User: The target is an AraC family ligand binding domain-containing protein from Alphaproteobacteria, possibly a single domain of it: MSAIRRVRSSERVFSQIGGPPGTITVSRDVSTKESQSFGVSVGLFENCDMEWTVLYDEYMYILEGTLSLETREGTFDLEPGDGIWLPDGTWMVYRAEFARAVIVVEPVNWREIHGYE

The starting binder is a nanobody, numbered sequentially along its chain: EVQLQASGGGLVQAGGSLRLSCAASGRTFSIYAMAWFRQAPGKEREFVTAILLFSDLKSYTDSVKGRFTISRDNAKNTVYLEMNSLKPEDTAVYYCATSLRPPVGKPSDESAYDYWGQGTQVTVSS

Folding the sequences together gives this model.
Amino acid sequence: MSAIRRVRSSERVFSQIGGPPGTITVSRDVSTKESQSFGVSVGLFENCDMEWTVLYDEYMYILEGTLSLETREGTFDLEPGDGIWLPDGTWMVYRAEFARAVIVVEPVNWREIHGYE
Amino acid sequence: EVQLQASGGGLVQAGGSLRLSCAASGRTFSIYAMAWFRQAPGKEREFVTAILLFSDLKSYTDSVKGRFTISRDNAKNTVYLEMNSLKPEDTAVYYCATSLRPPVGKPSDESAYDYWGQGTQVTVSS
Repeated sequence: MSAIRRVRSSERVFSQIGGPPGTITVSRDVSTKESQSFGVSVGLFENCDMEWTVLYDEYMYILEGTLSLETREGTFDLEPGDGIWLPDGTWMVYRAEFARAVIVVEPVNWREIHGYE
Repeated sequence: EVQLQASGGGLVQAGGSLRLSCAASGRTFSIYAMAWFRQAPGKEREFVTAILLFSDLKSYTDSVKGRFTISRDNAKNTVYLEMNSLKPEDTAVYYCATSLRPPVGKPSDESAYDYWGQGTQVTVSS
């Protein structure tokens, strides 16, 4: 377990987790290094159109731009200040020209639990 | 609706290398994942590796980590398995498989895969 740690906006380094087409990149503020429960990232969605089924519970909060999520329950257009709850197993398509969001996932070690690296 | 053609097997000496290919045809834009399994004589079929085609997430069984590499060419609807530092224990029929469903559960579960290829024999001699 890690001590209290502030993450400065200027210190974030983003790495790609999705695309093509476009990119989805994240900077992990809270990872398995700090947490045994949930993880927190800032995500950048750029010209993306990515189909995904979450292997974790997810909450997203939009900071900037517009993110569209196609789901089996309908399509949700998210603007800055909007949030969305996506329970484990939810199928979706992420679409955006540009969006910045906070992404919270639980459990933080979902890759290990599901056998991914 | 999806047909899988596995190829590239053969006889190789221990320490050698092989590259397997699995080409998919038919309704291929519905494929979410492709995987390799193997079955040695007298043993149950076991998971080797998988790749999610949209996110490029990969999984490997422990015994092949660092030696085997899965990769994909979405334009050709083909995945490859680069096998290096081969051991006699790697001798098996290698099967490729596809999932037409979004991933739920583990990539090592055979029930995750909807279509299976015929397999290609890999034999590693001492």

Where does it sit?

Reply: Its CDR2 and CDR3 loops meet the target's strand residues W52 and T53, helix residue W110, and tail residues G115, Y116 and E117. All structures and binding effects here come from computation, not measurement.

User: The first trial makes the binder replacements L52F, P102G and P103A. In CDR2, L52 rests on target W52 and Y116; in CDR3, P102 touches target T53, and P103 grazes target L55 and Y116. Keep or drop?

Reply: Drop it; predicted binding suffers. No reliable pose emerges. Losing two prolines may loosen CDR3.

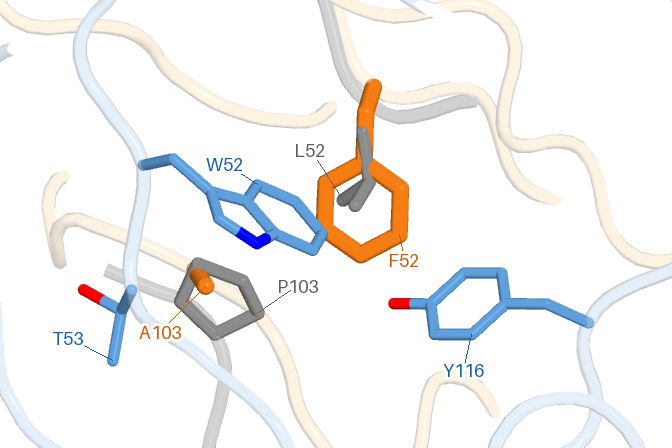
P103A and L52F overlaid on the earlier pose, with old side chains gray, new ones orange, and target W52, T53 and Y116 blue. Dashes in these pictures mark polar contacts in a single prediction; the text counts only contacts that most of the models share.

User: How is binding affected by L52K, P102G and P103N, at those same contacts?

Reply: Negatively, in the prediction, and the pose is uncertain. Lysine may put a charge between aromatic rings, though both prolines are gone too.

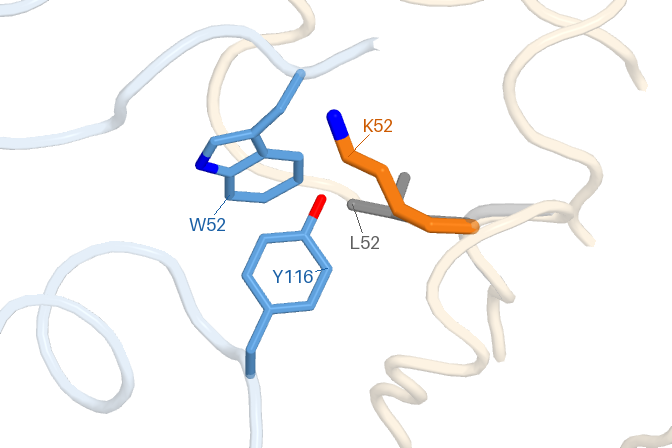
L52K overlaid on the earlier pose, near target W52 and Y116.

User: Binder Y32, in CDR1, has no steady contact, while L57, in CDR2, joins L52 on target W52 and Y116 and also reaches W110. After Y32R, L52Q and L57I, how well does it bind?

Reply: Far less well, by prediction, with no dependable pose. Making one leucine polar and reshaping the other may spoil the aromatic packing.

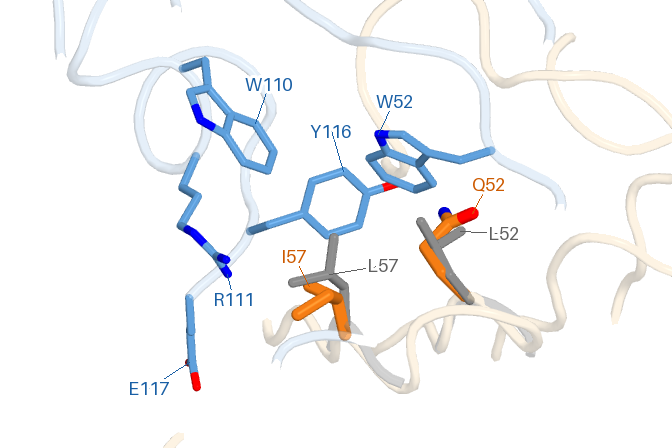
L57I and L52Q overlaid on the earlier pose, near target W52, W110 and Y116.

User: Binder K58, in CDR2, hydrogen-bonds backbone to backbone with target E117; V104, in CDR3, has no steady partner. Do K58T and V104I make it stick better?

Reply: No, predicted binding stays roughly level. T58 keeps the bond, which needs no particular side chain, and I104 finds no partner. The starting design remains the running best.

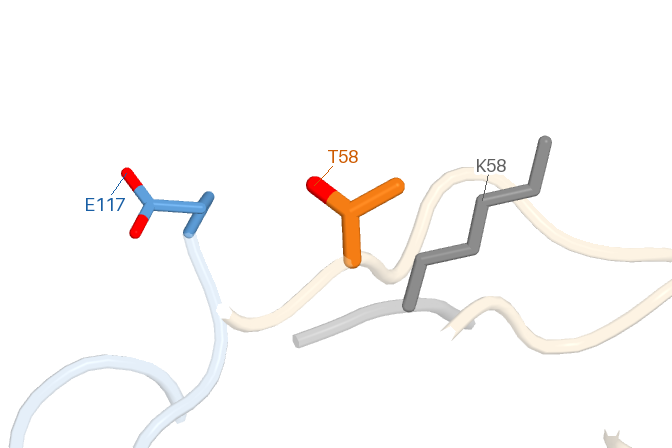
K58T beside target E117.

User: In CDR3, binder P102 touches target T53 and P107 rests on target Y116. With P102S and P107Y, does binding go down?

Reply: Yes, the prediction falls sharply, and the binder cannot be placed reliably. Either proline may help shape the loop.

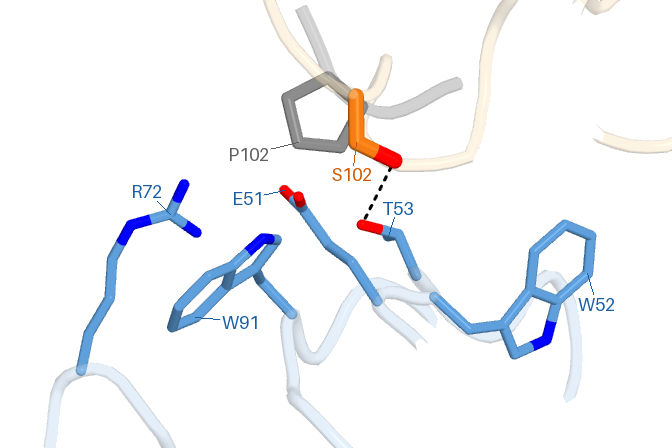
P102S near target E51, W52 and T53.

User: Binder F54, in CDR2, only brushes target G19 and E51, as P103 does target L55 and Y116. If we introduce F54K and P103A, should we expect improvement?

Reply: Yes, improvement is expected, and this becomes the running best. K54 forms a salt bridge with target E51. A103 takes over target T53 from P102, and V104 gains a backbone hydrogen bond to target Y116. Charge pairing and a resettled CDR3 could both contribute.

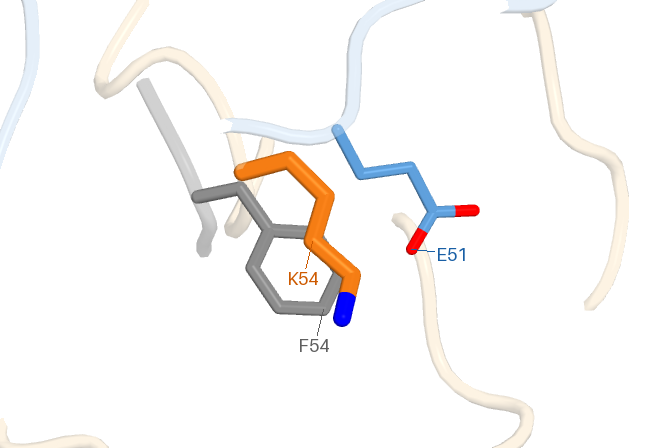
F54K beside target E51.

User: Binder L52 still lies on target W52 and Y116, and P107 on Y116. Would you keep L52I with P107W?

Reply: Drop it; predicted binding suffers badly, with no trustworthy pose. Isoleucine's early branch or tryptophan's bulk may crowd target Y116.

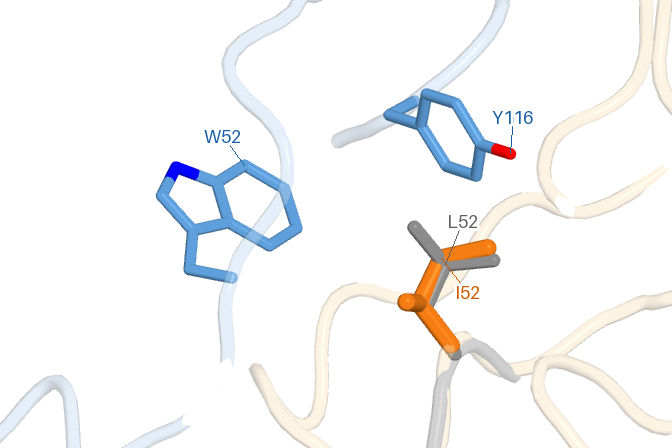
L52I overlaid on the earlier pose, near target W52 and Y116.

User: Binder L57 now touches target W52, W110, R111 and Y116, while K106, in CDR3, skims target H114. How do L57V and K106H affect binding?

Reply: Very negatively, as modelled, leaving the pose unresolved. Valine may lack the reach and shape to span that patch, though K106H could matter too.

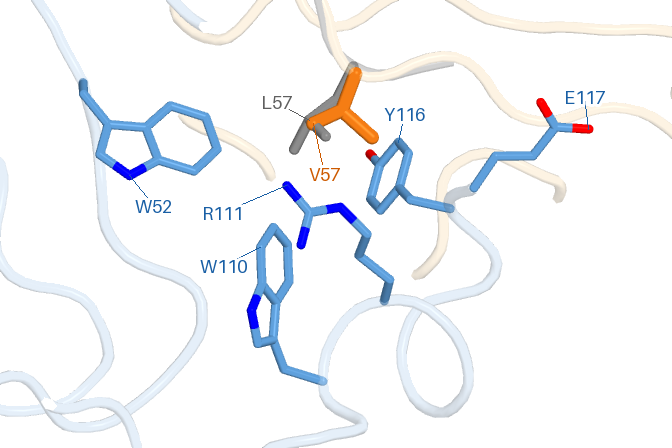
L57V overlaid on the earlier pose, near target W52, W110, R111 and Y116.

User: Return to binder L52 and P107, which share target Y116. After L52V and P107T, how well does it bind?

Reply: The prediction is much weaker, without a credible pose. Smaller residues fare no better than the earlier pair, suggesting that shape matters here.

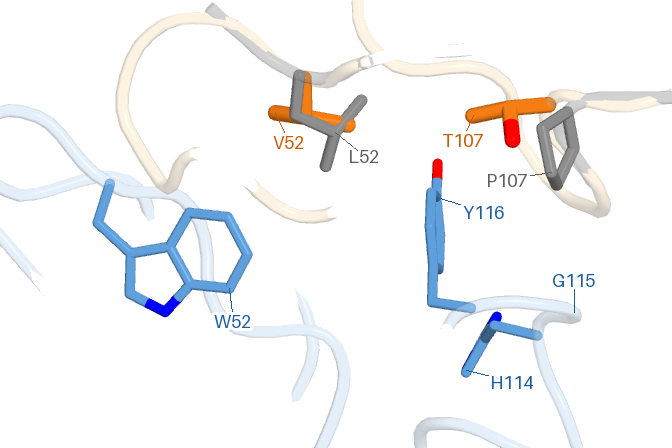
L52V and P107T overlaid on the earlier pose, near target W52 and Y116.

User: Binder S55, in CDR2, sits against target W52, as L52 does. Do L52K and S55T make it stick better?

Reply: No, computed binding is far worse, and no pose is convincing. A buried charge or threonine's extra methyl could disturb packing on that tryptophan.

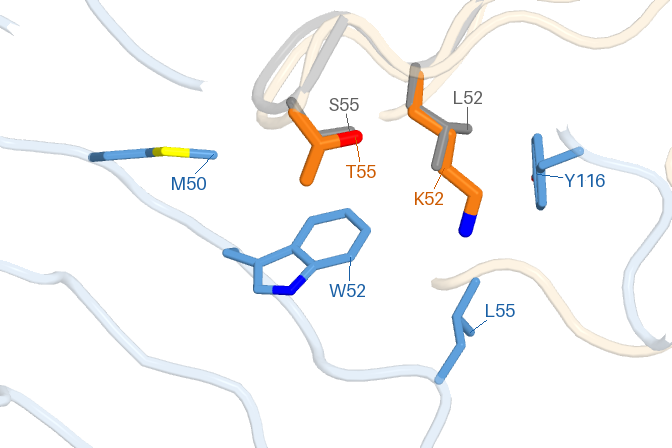
S55T and L52K overlaid on the earlier pose, near target M50, W52 and Y116.

User: Binder S59, in CDR2, hydrogen-bonds to the backbone of target G115 and, like L52, touches target Y116. With L52F and S59D, does binding go down?

Reply: Yes, steeply in the prediction, with the pose in doubt. Aspartate cannot donate a hydrogen bond as serine can, which may explain it, but L52F comes along too.

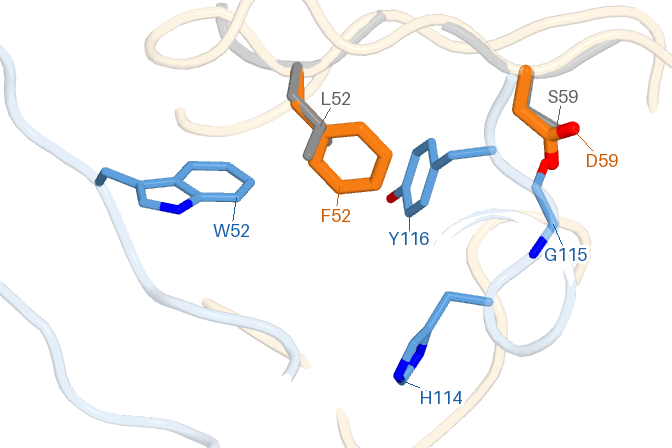
L52F and S59D overlaid on the earlier pose, near target W52, G115 and Y116.

User: Binder K58 bonds to target E117, and G105, in CDR3, to target H114, both through their backbones. Should we expect K58T and G105R to help?

Reply: Yes, a large improvement is expected, giving a new running best. Both bonds persist. R105 adds packing on target L55 and H114 and a salt bridge to target D88, while framework K65 pairs with target E117. K58T changed little earlier, so arginine's reach and charge are the likelier cause.

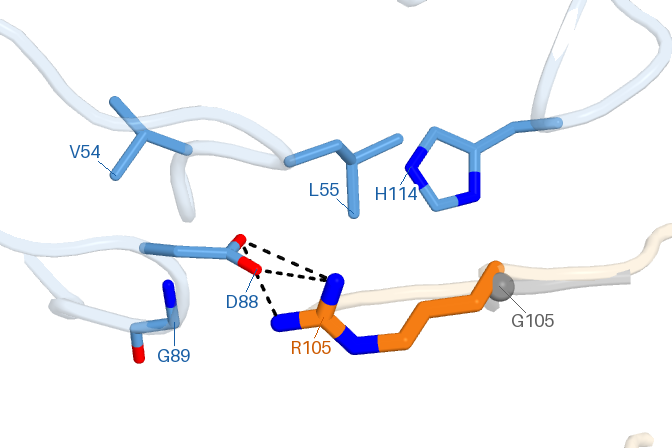
G105R near target L55, D88 and H114.

User: Binder L57 covers target W110, R111 and Y116; T58 bonds to target E117, and S59 to target G115 while touching Y116. Keep or drop L57T, T58F and S59N?

Reply: Drop them; predicted binding suffers heavily, and no pose holds up. Together they may disrupt the stretch that grips the target's tail.

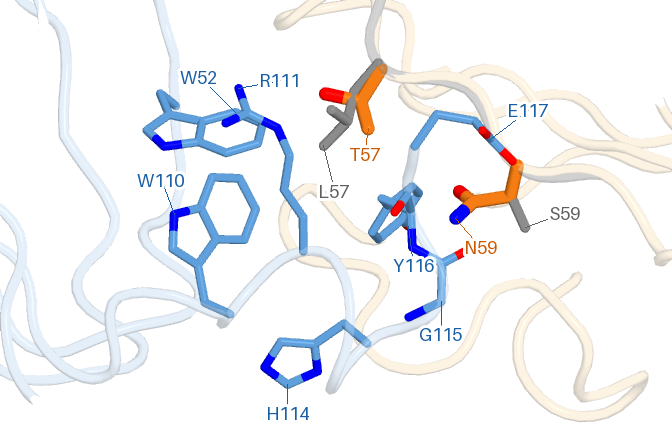
L57T and S59N overlaid on the earlier pose, near target W110, G115 and Y116.

User: Binder L52 touches target W52 and Y116, and R105 engages target L55, D88 and H114. How do L52F and R105L affect binding?

Reply: Very negatively, by prediction, with no reliable placement. Leucine cannot form the salt bridge, a plausible cause, though L52F may contribute.

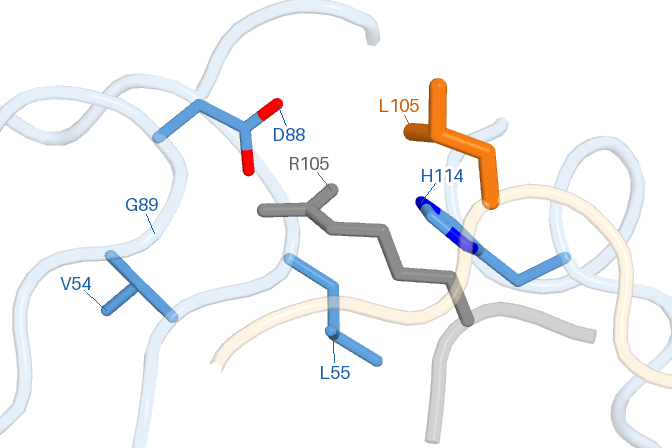
R105L near target L55, D88 and H114.

User: Binder L52 keeps those contacts, D56 in CDR2 has no steady one, and A103 touches target T53. After L52F, D56F and A103I, how well does it bind?

Reply: Better, by prediction, so all three enter the running best. F56 lies on target Q16, I17 and G18, and I103 reaches target W52, T53, L55, W110 and Y116. F52 retains only target Y116, which S59 leaves. K54 trades its salt bridge for hydrogen bonds to the backbone of target G19 and P20, while P102 meets target E51. The added hydrophobic packing probably helps; L52F, present in earlier losses, may simply be tolerated here.

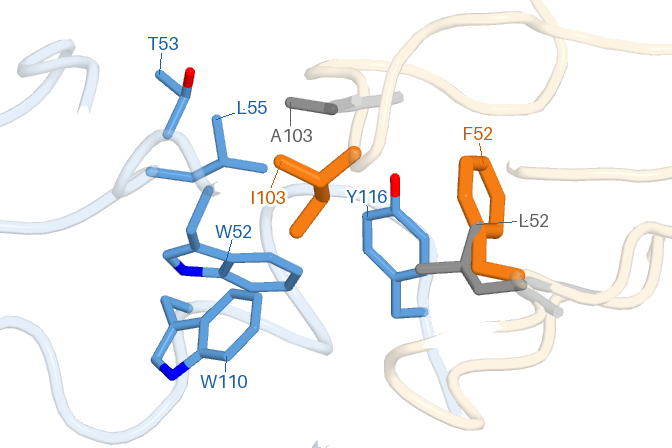
A103I and L52F, with the old binder overlaid on the new pose, near target W52, T53, L55, W110 and Y116.

User: Binder Y32 now hydrogen-bonds to target E51, and F56 covers target Q16 through G18. Do Y32H and F56L make it stick better?

Reply: No, modelled binding worsens. H32 keeps the bond and packs on target E51, but L56 reaches only target Q16. K54 loses target P20, and I103 loses target W110. A flat ring probably covers that strand better.

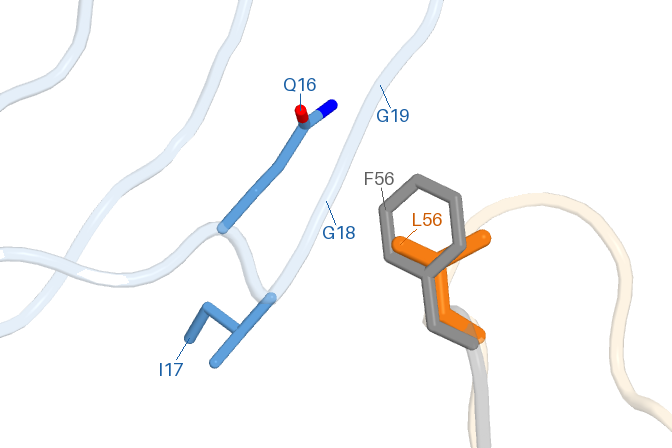
F56L near target Q16, I17 and G18.

User: Binder K54 bonds to the backbone of target G19 and P20, and S55 touches target W52. With K54F and S55G, does binding go down?

Reply: Yes, predicted binding declines. F54 merely grazes those residues and G55 has no steady contact. Binder L53 picks up target W52, but L57 loses target W110. The missing hydrogen bonds and a looser CDR2 are plausible causes.

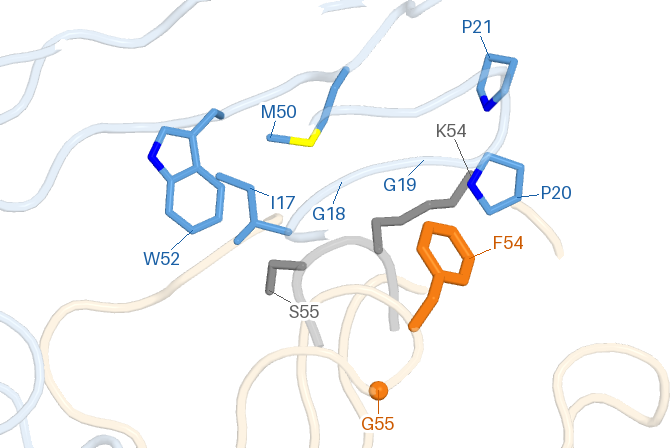
K54F and S55G near target G19, P20 and W52.

User: Which design is best overall?

Reply: The one carrying L52F, F54K, D56F, K58T, P103I and G105R, predicted to bind far better than the start, with a confident interface: EVQLQASGGGLVQAGGSLRLSCAASGRTFSIYAMAWFRQAPGKEREFVTAIFLKSFLTSYTDSVKGRFTISRDNAKNTVYLEMNSLKPEDTAVYYCATSLRPIVRKPSDESAYDYWGQGTQVTVSS

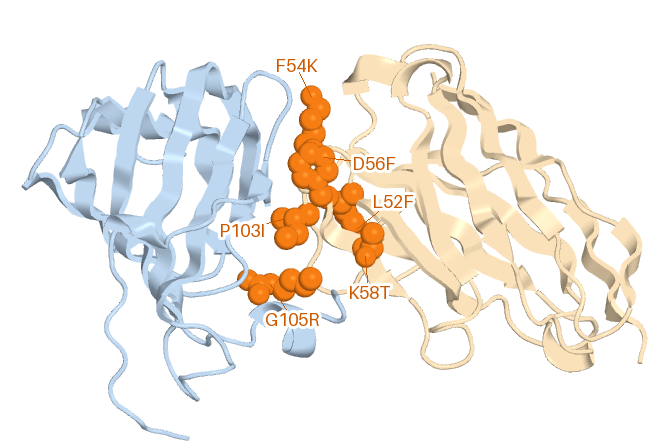
The final complex, target pale blue and binder pale orange, with side chains that differ from the start as orange spheres.

User: What does this target want from a binder?

Reply: The predictions favor hydrophobic packing around target W52, W110 and Y116, supplied by binder L57, I103, P107 and leucine or, in the final setting, phenylalanine at 52. They also favor an aromatic ring at binder 56 against target Q16 through G18.

Polar contacts surround that core: binder R105 with target D88, K54 with the target's G19 and P20 backbone, Y32 with target E51, and S59 and K65 with the target's tail. Binder 58 bonds through its backbone and accepts lysine or threonine.

The predictions discourage polar or β-branched residues at binder 52 and 57, removing the positive charge at 54 or 105, and replacing S55, S59, P102 or P107. Those replacements all come in combinations, so individual blame remains an inference.